The surface covered by this nanobody was mostly helical, with acidic and basic side chains surrounding a tyrosine. It belonged to an HTH domain-containing protein from Fulvitalea axinellae.

Target sequence: MNIVKYIERLEYMDSLIRRAATGTPESFAQKVGLSRSALMEYLKALKALGAPIEYDNYIKTYRYVKAGKMKLEFEFSEKDATVNEKKINEKMAVQ

Starting nanobody: EVQLVESGGGLVQAGGSLRLSCVASGITIEDDPLAWYRQPPGNERDWVATIFKSFTSYADSVKGRFTVSRDNAKNTLYLQMNSLEPEDTATYYCWDLQKKIWGQGTLVTVSS

Structure prediction before any mutation:
């Protein structure tokens, strides 16, 4: 399993849907490297997570019907983690 | 000036290879979703290949023969085309999906 590639596929799917640039279900599946059935499972999951995805038959594309995007990022404070100096003196075996 | 410029097209015999380049200037293309499209004579532009970060994908008609890659230090997108067939004859365009910019295209002609 390569979780980085799965996340990047989802980000690419989001970019295509947001820009109404997916094409038909077959074209979209090819662009994102999925079978048509796998694509439908991904779309179902994205909808369950709240993405307002619809297929527009007139322009033959999936699109969001509300403005927005998928955003996945880490956020950390500028404070450094504290190391307990007394634990350095103990013999800790493990991992 | 912001632009994408393709190069590397030309006339090649069937079974041959070409490497296309797409150099970006005035913008950085790192982390953008990038794609190659091609337009056969008298036809619409068809999607060929995508690269986004480490994710790549290919149209079925070119899978196993074409490889997309990128060199961020040179701000350049590449398409390595092997085992070329006459059906690959087209004008090839690079596309930056994020910035909505097309290149001018480079003509590839594959003779039988």

Residues are numbered sequentially along each chain, not by an antibody scheme. At the start, the binder's CDR2 covered target Glu8, Arg9, Glu11 and Tyr12 and reached Lys31 and Val32. CDR1 also touched target Tyr12, CDR3 met Ser15, Leu16 and Arg19, and the framework lay against Gln30 and Lys31. All structures and effects on binding were computed, and none was tested by experiment.

The first mutant, A59S in CDR2, ranked about level with the starting design. Alanine and serine both only grazed target Gln30, so the added hydroxyl apparently had little to work with. The swap was not kept.

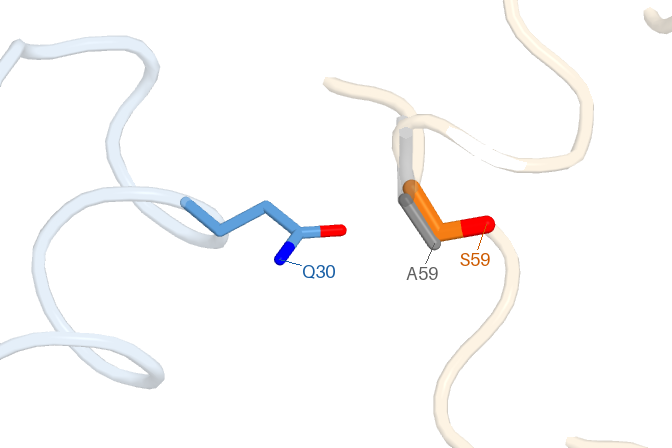
A59S is shown beside target Gln30, with the old side chain gray, the new one orange and the target's residues blue. Each close-up shows one of several predicted models, with close polar atoms joined by dashes; the text goes by what most predictions agree on, which may be fewer bonds.

F55M, also in CDR2, ranked far worse. Binder Phe55 had rested against target Arg9, Tyr12 and Val32, with a backbone hydrogen bond to Glu8. The mutant could not be placed reliably on the target. Methionine is hydrophobic too, but its flexible chain was probably a poor substitute for a broad, rigid ring.

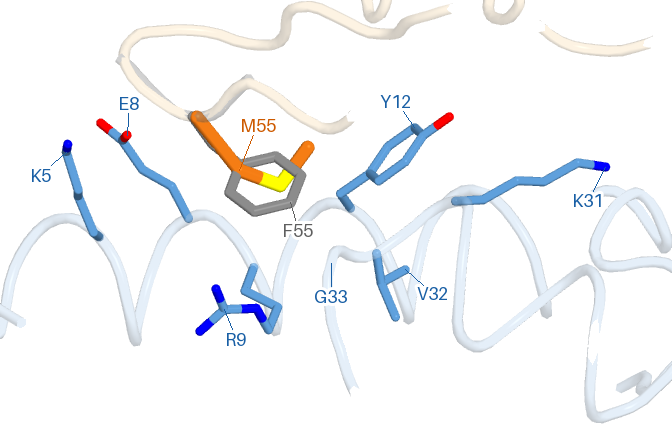
F55M is shown among target Glu8, Arg9, Tyr12 and Val32.

The CDR2 pair F55R/S57V ranked far below the starting design. No dependable pose emerged. Arginine put a charge where the phenyl ring had packed, while valine lacked the hydroxyl of binder Ser57, which had hydrogen-bonded to the backbone of target Lys31. Either swap could have done the damage.

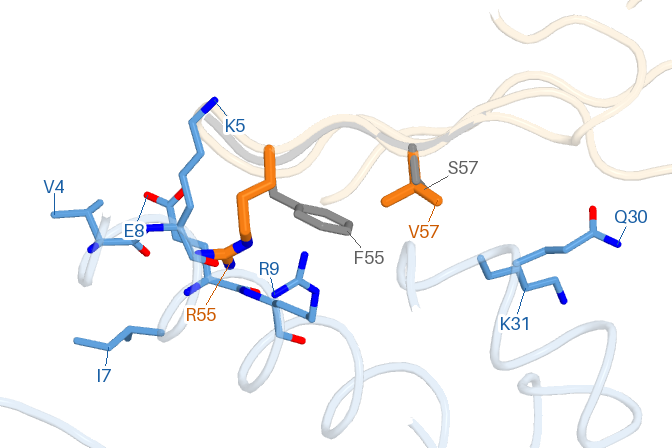
F55R/S57V is laid onto the earlier design's pose, near target Glu8, Arg9, Gln30 and Lys31.

With S54R/L97D, spanning CDR2 and CDR3, the design ranked worse. Binder Ser54 had hydrogen-bonded to target Glu8, and binder Leu97 had lain against target Ser15, Leu16 and Arg19. Both new charges looked complementary to their neighbors, but the modeled complex was too uncertain to show what either did.

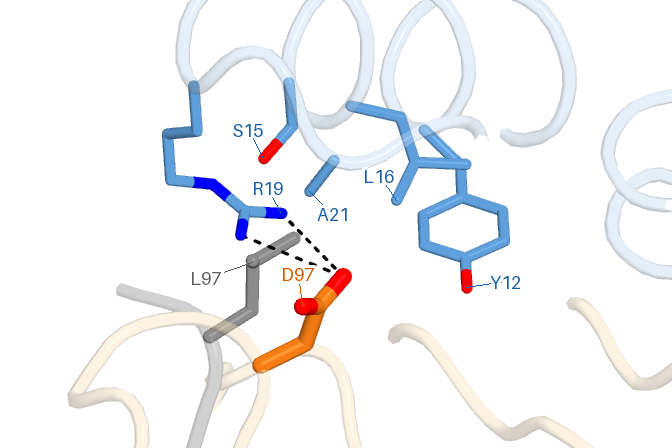
L97D, one swap of the pair, is shown with target Tyr12, Ser15, Leu16 and Arg19.

Q98E in CDR3 ranked better and became the best design so far. Glutamine had touched target Arg19 and hydrogen-bonded to it, whereas glutamate formed a salt bridge with it. The two side chains are nearly the same shape, so the gain likely came from bringing a negative charge to this basic patch.

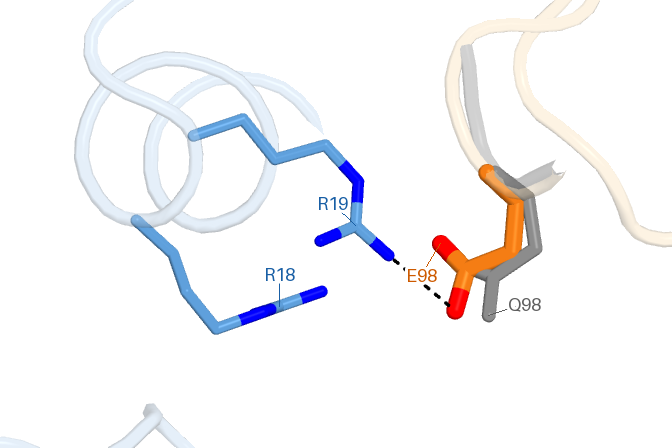
Q98E is shown beside target Arg18 and Arg19.

Adding P33M/F52Y gave a mutant that ranked better again, and both swaps were carried forward with Q98E. In CDR1, proline had touched only target Tyr12, while the longer methionine also reached Glu11 and Ser15. In CDR2, tyrosine kept phenylalanine's contacts with target Glu8 and Glu11, gave up Tyr12 and added a hydrogen bond to Glu11. Nearby, binder Leu97 traded target Ser15 for Tyr12. Wider packing and the new hydrogen bond were both plausible benefits, but their shares could not be separated.

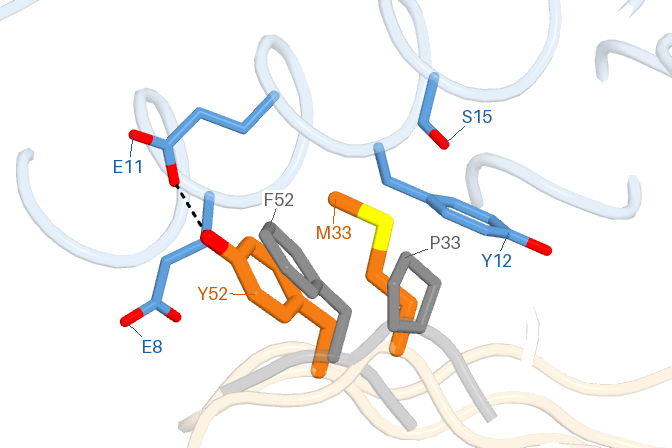
P33M/F52Y is shown with target Glu8, Glu11, Tyr12 and Ser15.

On that background, L97D alone ranked far worse. Leucine had packed against target Tyr12 and Arg19, with a backbone hydrogen bond to the latter. Aspartate exchanged all of this for a salt bridge to Arg19, which apparently did not repay the loss.

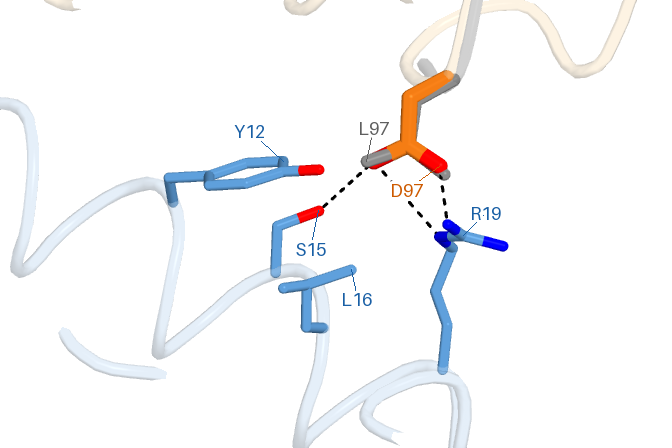
L97D is shown near target Tyr12, Ser15, Leu16 and Arg19.

L97E ranked better than the best design so far and took its place. Glutamate also formed a salt bridge with target Arg19, but it preserved leucine's contact with Tyr12 and hydrogen-bonded to that residue as well. Elsewhere, binder Lys100 no longer sat close to the like charge of target Arg19, and binder Met33 lost touch with target Glu11. Glutamate is one methylene longer than aspartate, and that reach probably let it serve the arginine and the tyrosine together.

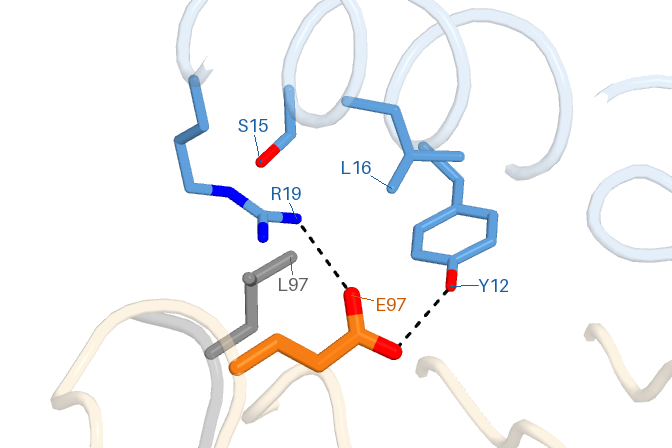
L97E is shown near target Tyr12, Ser15, Leu16 and Arg19.

Made on the design now carrying P33M/F52Y/L97E/Q98E, Y52E ranked far worse. Binder Tyr52 had lain against target Glu8 and Glu11, hydrogen-bonding to Glu11. The mutant had no trustworthy pose, but losing the ring and placing an acid beside two others were likely causes. A charge that suited CDR3 faced very different neighbors in CDR2.

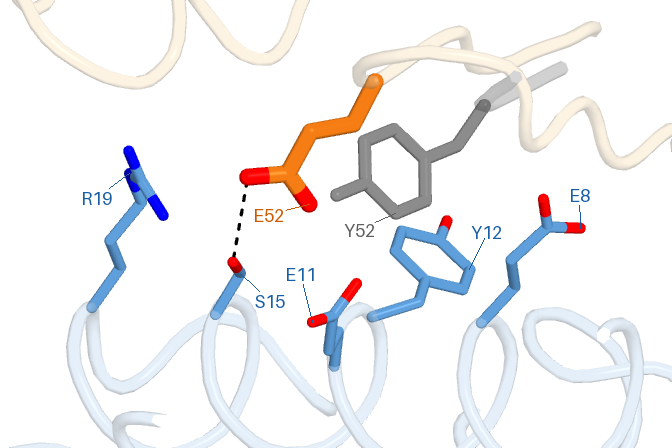
Y52E is shown with target Glu8, Glu11 and Tyr12.

S54T left the ranking essentially unchanged and was not adopted. Like serine, threonine made both backbone and side-chain hydrogen bonds to target Glu8. It also touched target Lys5, to no evident benefit, which suggested that the shared hydroxyl mattered more than the extra methyl group.

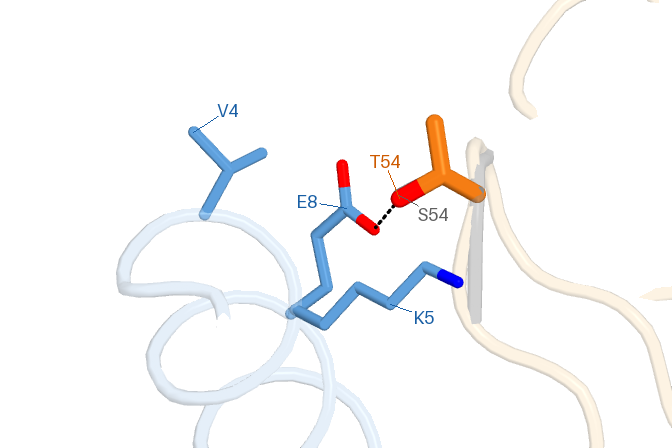
S54T is shown beside target Val4, Lys5 and Glu8.

The double mutant Y52K/S54N ranked far worse, and its position on the target was left uncertain. Lysine might have been expected to suit target Glu8 and Glu11, but it removed the ring that had packed against them. Asparagine may also have disturbed the hydrogen bonds between binder Ser54 and target Glu8, so neither swap could be blamed alone.

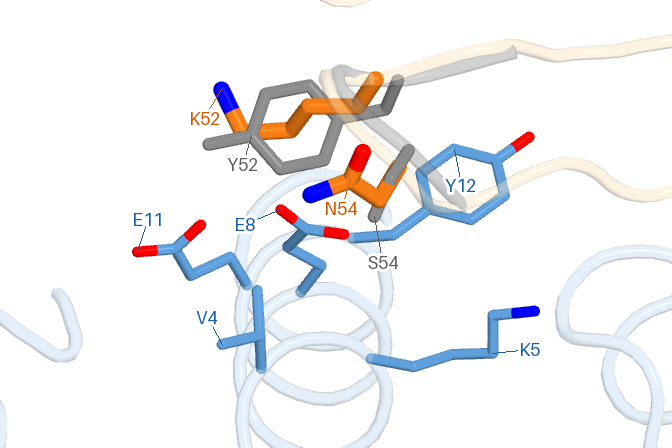
Y52K/S54N is shown with target Lys5, Glu8, Glu11 and Tyr12.

In CDR1, M33E ranked far below the best design so far. Methionine had contacted target Tyr12 and Ser15; glutamate kept Tyr12 and formed a salt bridge with Arg19. Other contacts shifted too: binder Thr50 lost its hydrogen bond to target Tyr12, binder Ser54 its backbone bond to target Glu8, and binder Trp47 its contact with target Gln30. The new charge pair seemed to come at the expense of the wider fit.

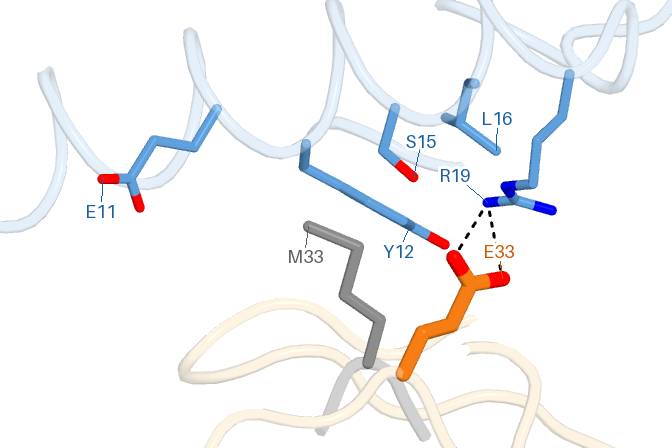
M33E is shown among target Glu11, Tyr12, Ser15 and Arg19.

S54G also ranked far worse. Glycine retained the backbone hydrogen bond to target Glu8 but had no side chain to make the other. Together with the tolerance of threonine, this pointed to the hydroxyl as important, although glycine may also have loosened the CDR2 loop.

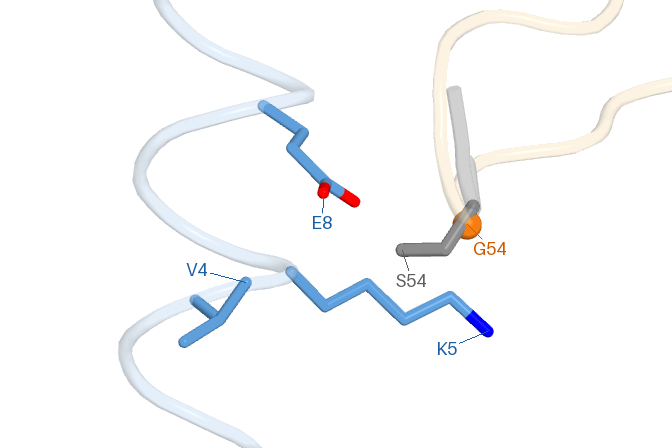
S54G is shown beside target Val4, Lys5 and Glu8.

The swap F55Y produced a mutant that ranked far worse and had no reliable placement. Only a hydroxyl had been added to the ring that sat against target Arg9, Tyr12 and Val32. That site may have lacked the room or a hydrogen-bond partner for it, though no contacts were available to confirm this.

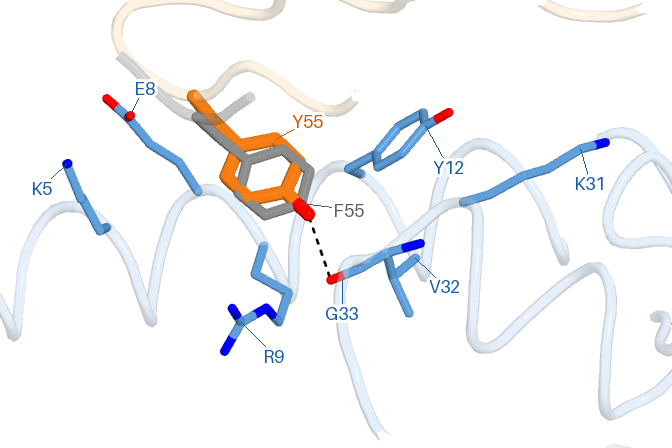
F55Y is shown among target Arg9, Tyr12, Lys31 and Val32.

K53R/S57G, both in CDR2, ranked far worse as well. Binder Lys53 had touched target Glu8 and formed a salt bridge with Glu11, while binder Ser57 had bonded to the backbone of target Lys31. Arginine kept the charge in a different shape, and glycine removed the hydroxyl. Without a credible pose or separate mutants, the cause remained open.

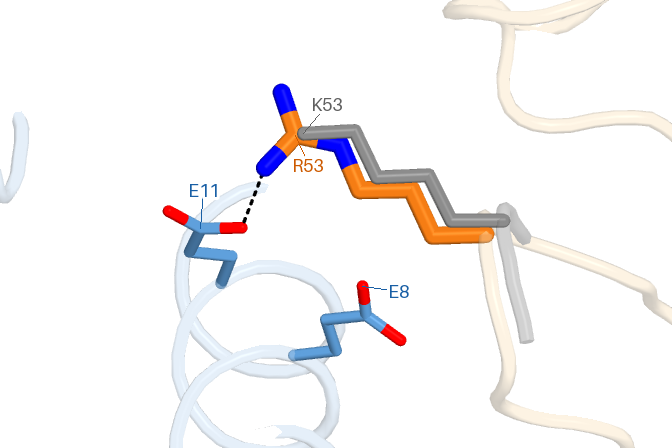
K53R, one swap of the pair, is shown with target Glu8 and Glu11.

Shortening a CDR3 side chain with E98D made the design rank worse. In the best design so far, binder Glu98 had come to form its salt bridge with target Arg18, while hydrogen-bonding to Ser15 and leaning on Arg19. Aspartate held no consistent contact with the target, although binder Glu97 gained packing against target Arg19. As at position 97, the shorter acid appeared to lack the necessary reach.

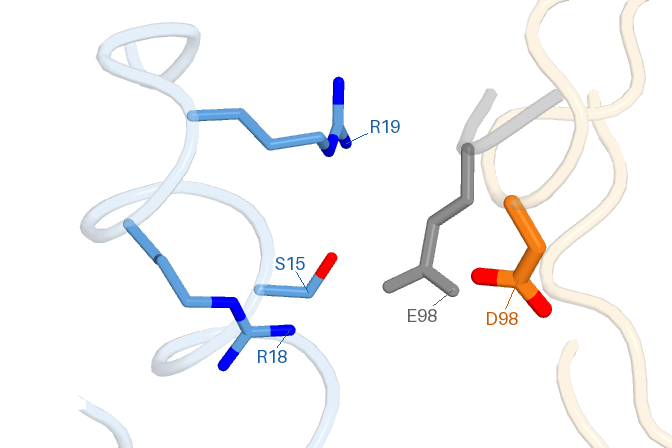
E98D is shown near target Ser15, Arg18 and Arg19.

The F55V mutant ranked far worse. Valine touched target Glu8 and Arg9 but missed Tyr12 and Val32, which phenylalanine had reached. Binder Asp60 also let go of target Gln30, and binder Glu97 stopped packing against target Tyr12. A small branched side chain presumably could not span the site as the ring had.

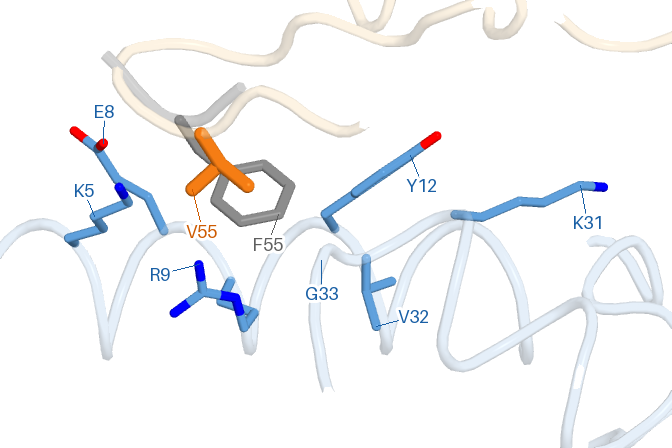
F55V is shown among target Glu8, Arg9, Tyr12 and Val32.

With M33T, the design ranked far worse. Threonine kept methionine's contact with target Tyr12 but not with Ser15, and the hydrogen bond from binder Thr50 to target Tyr12 disappeared. M33E had shared both losses, suggesting that methionine's long, uncharged chain helped to seat this part of the interface.

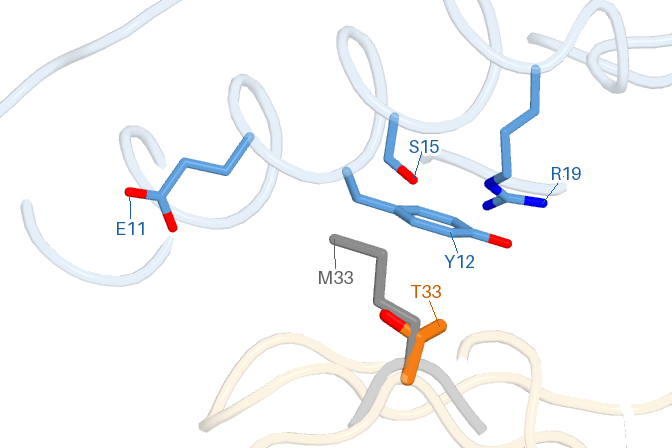
M33T is shown with target Glu11, Tyr12 and Ser15.

S54R, this time by itself, ranked far below the best design so far. Arginine reached target Val4 and kept the backbone hydrogen bond to Glu8, but it lost serine's side-chain bond and formed no salt bridge in return. An opposite charge nearby was apparently no replacement for a well-placed hydroxyl.

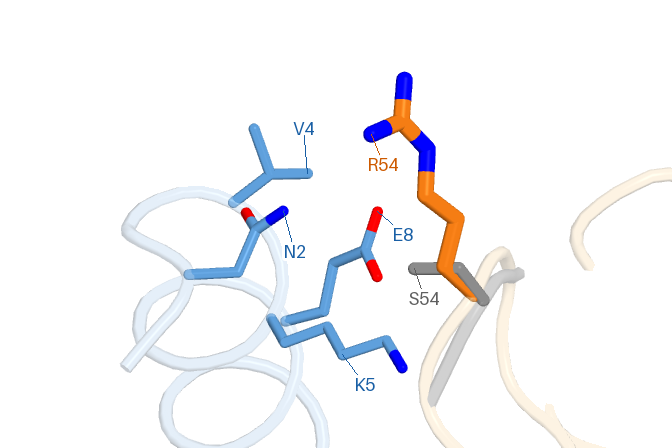
S54R is shown beside target Val4, Lys5 and Glu8.

The best design overall carried P33M/F52Y/L97E/Q98E. It ranked far better than the starting nanobody, and its interface was predicted with confidence.

Final nanobody: EVQLVESGGGLVQAGGSLRLSCVASGITIEDDMLAWYRQPPGNERDWVATIYKSFTSYADSVKGRFTVSRDNAKNTLYLQMNSLEPEDTATYYCWDEEKKIWGQGTLVTVSS

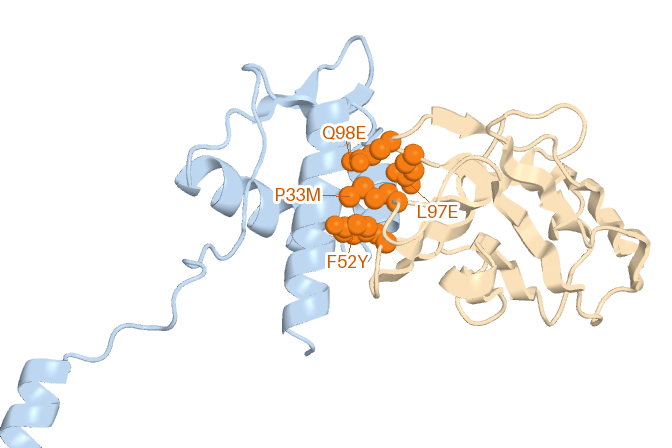
The whole final complex is shown with the target pale blue, the binder pale orange and the side chains that differ from the start as orange spheres.

Taken together, the predictions favored a binder that surrounded target Tyr12 and matched the charges on either side of it. Facing target Arg18 and Arg19, they preferred glutamates at binder positions 97 and 98, long enough to combine salt bridges with hydrogen bonds and packing. Facing target Glu8 and Glu11, they favored an aromatic ring at binder position 52 and a small hydroxyl side chain, serine or threonine, at 54. Against target Tyr12, phenylalanine at binder position 55 and methionine at 33 outranked every replacement tried for them. Binder Trp47, Thr50, Lys53, Ser57 and Asp60 completed the modeled interface, though none was varied alone.

The predictions disfavored aspartate at binder positions 97 and 98, glutamate at 33 or 52, threonine at 33, losing the hydroxyl at 54, and even a conservative change at 55. On this surface, a new salt bridge was predicted to help only when the side chain also fitted its neighbors.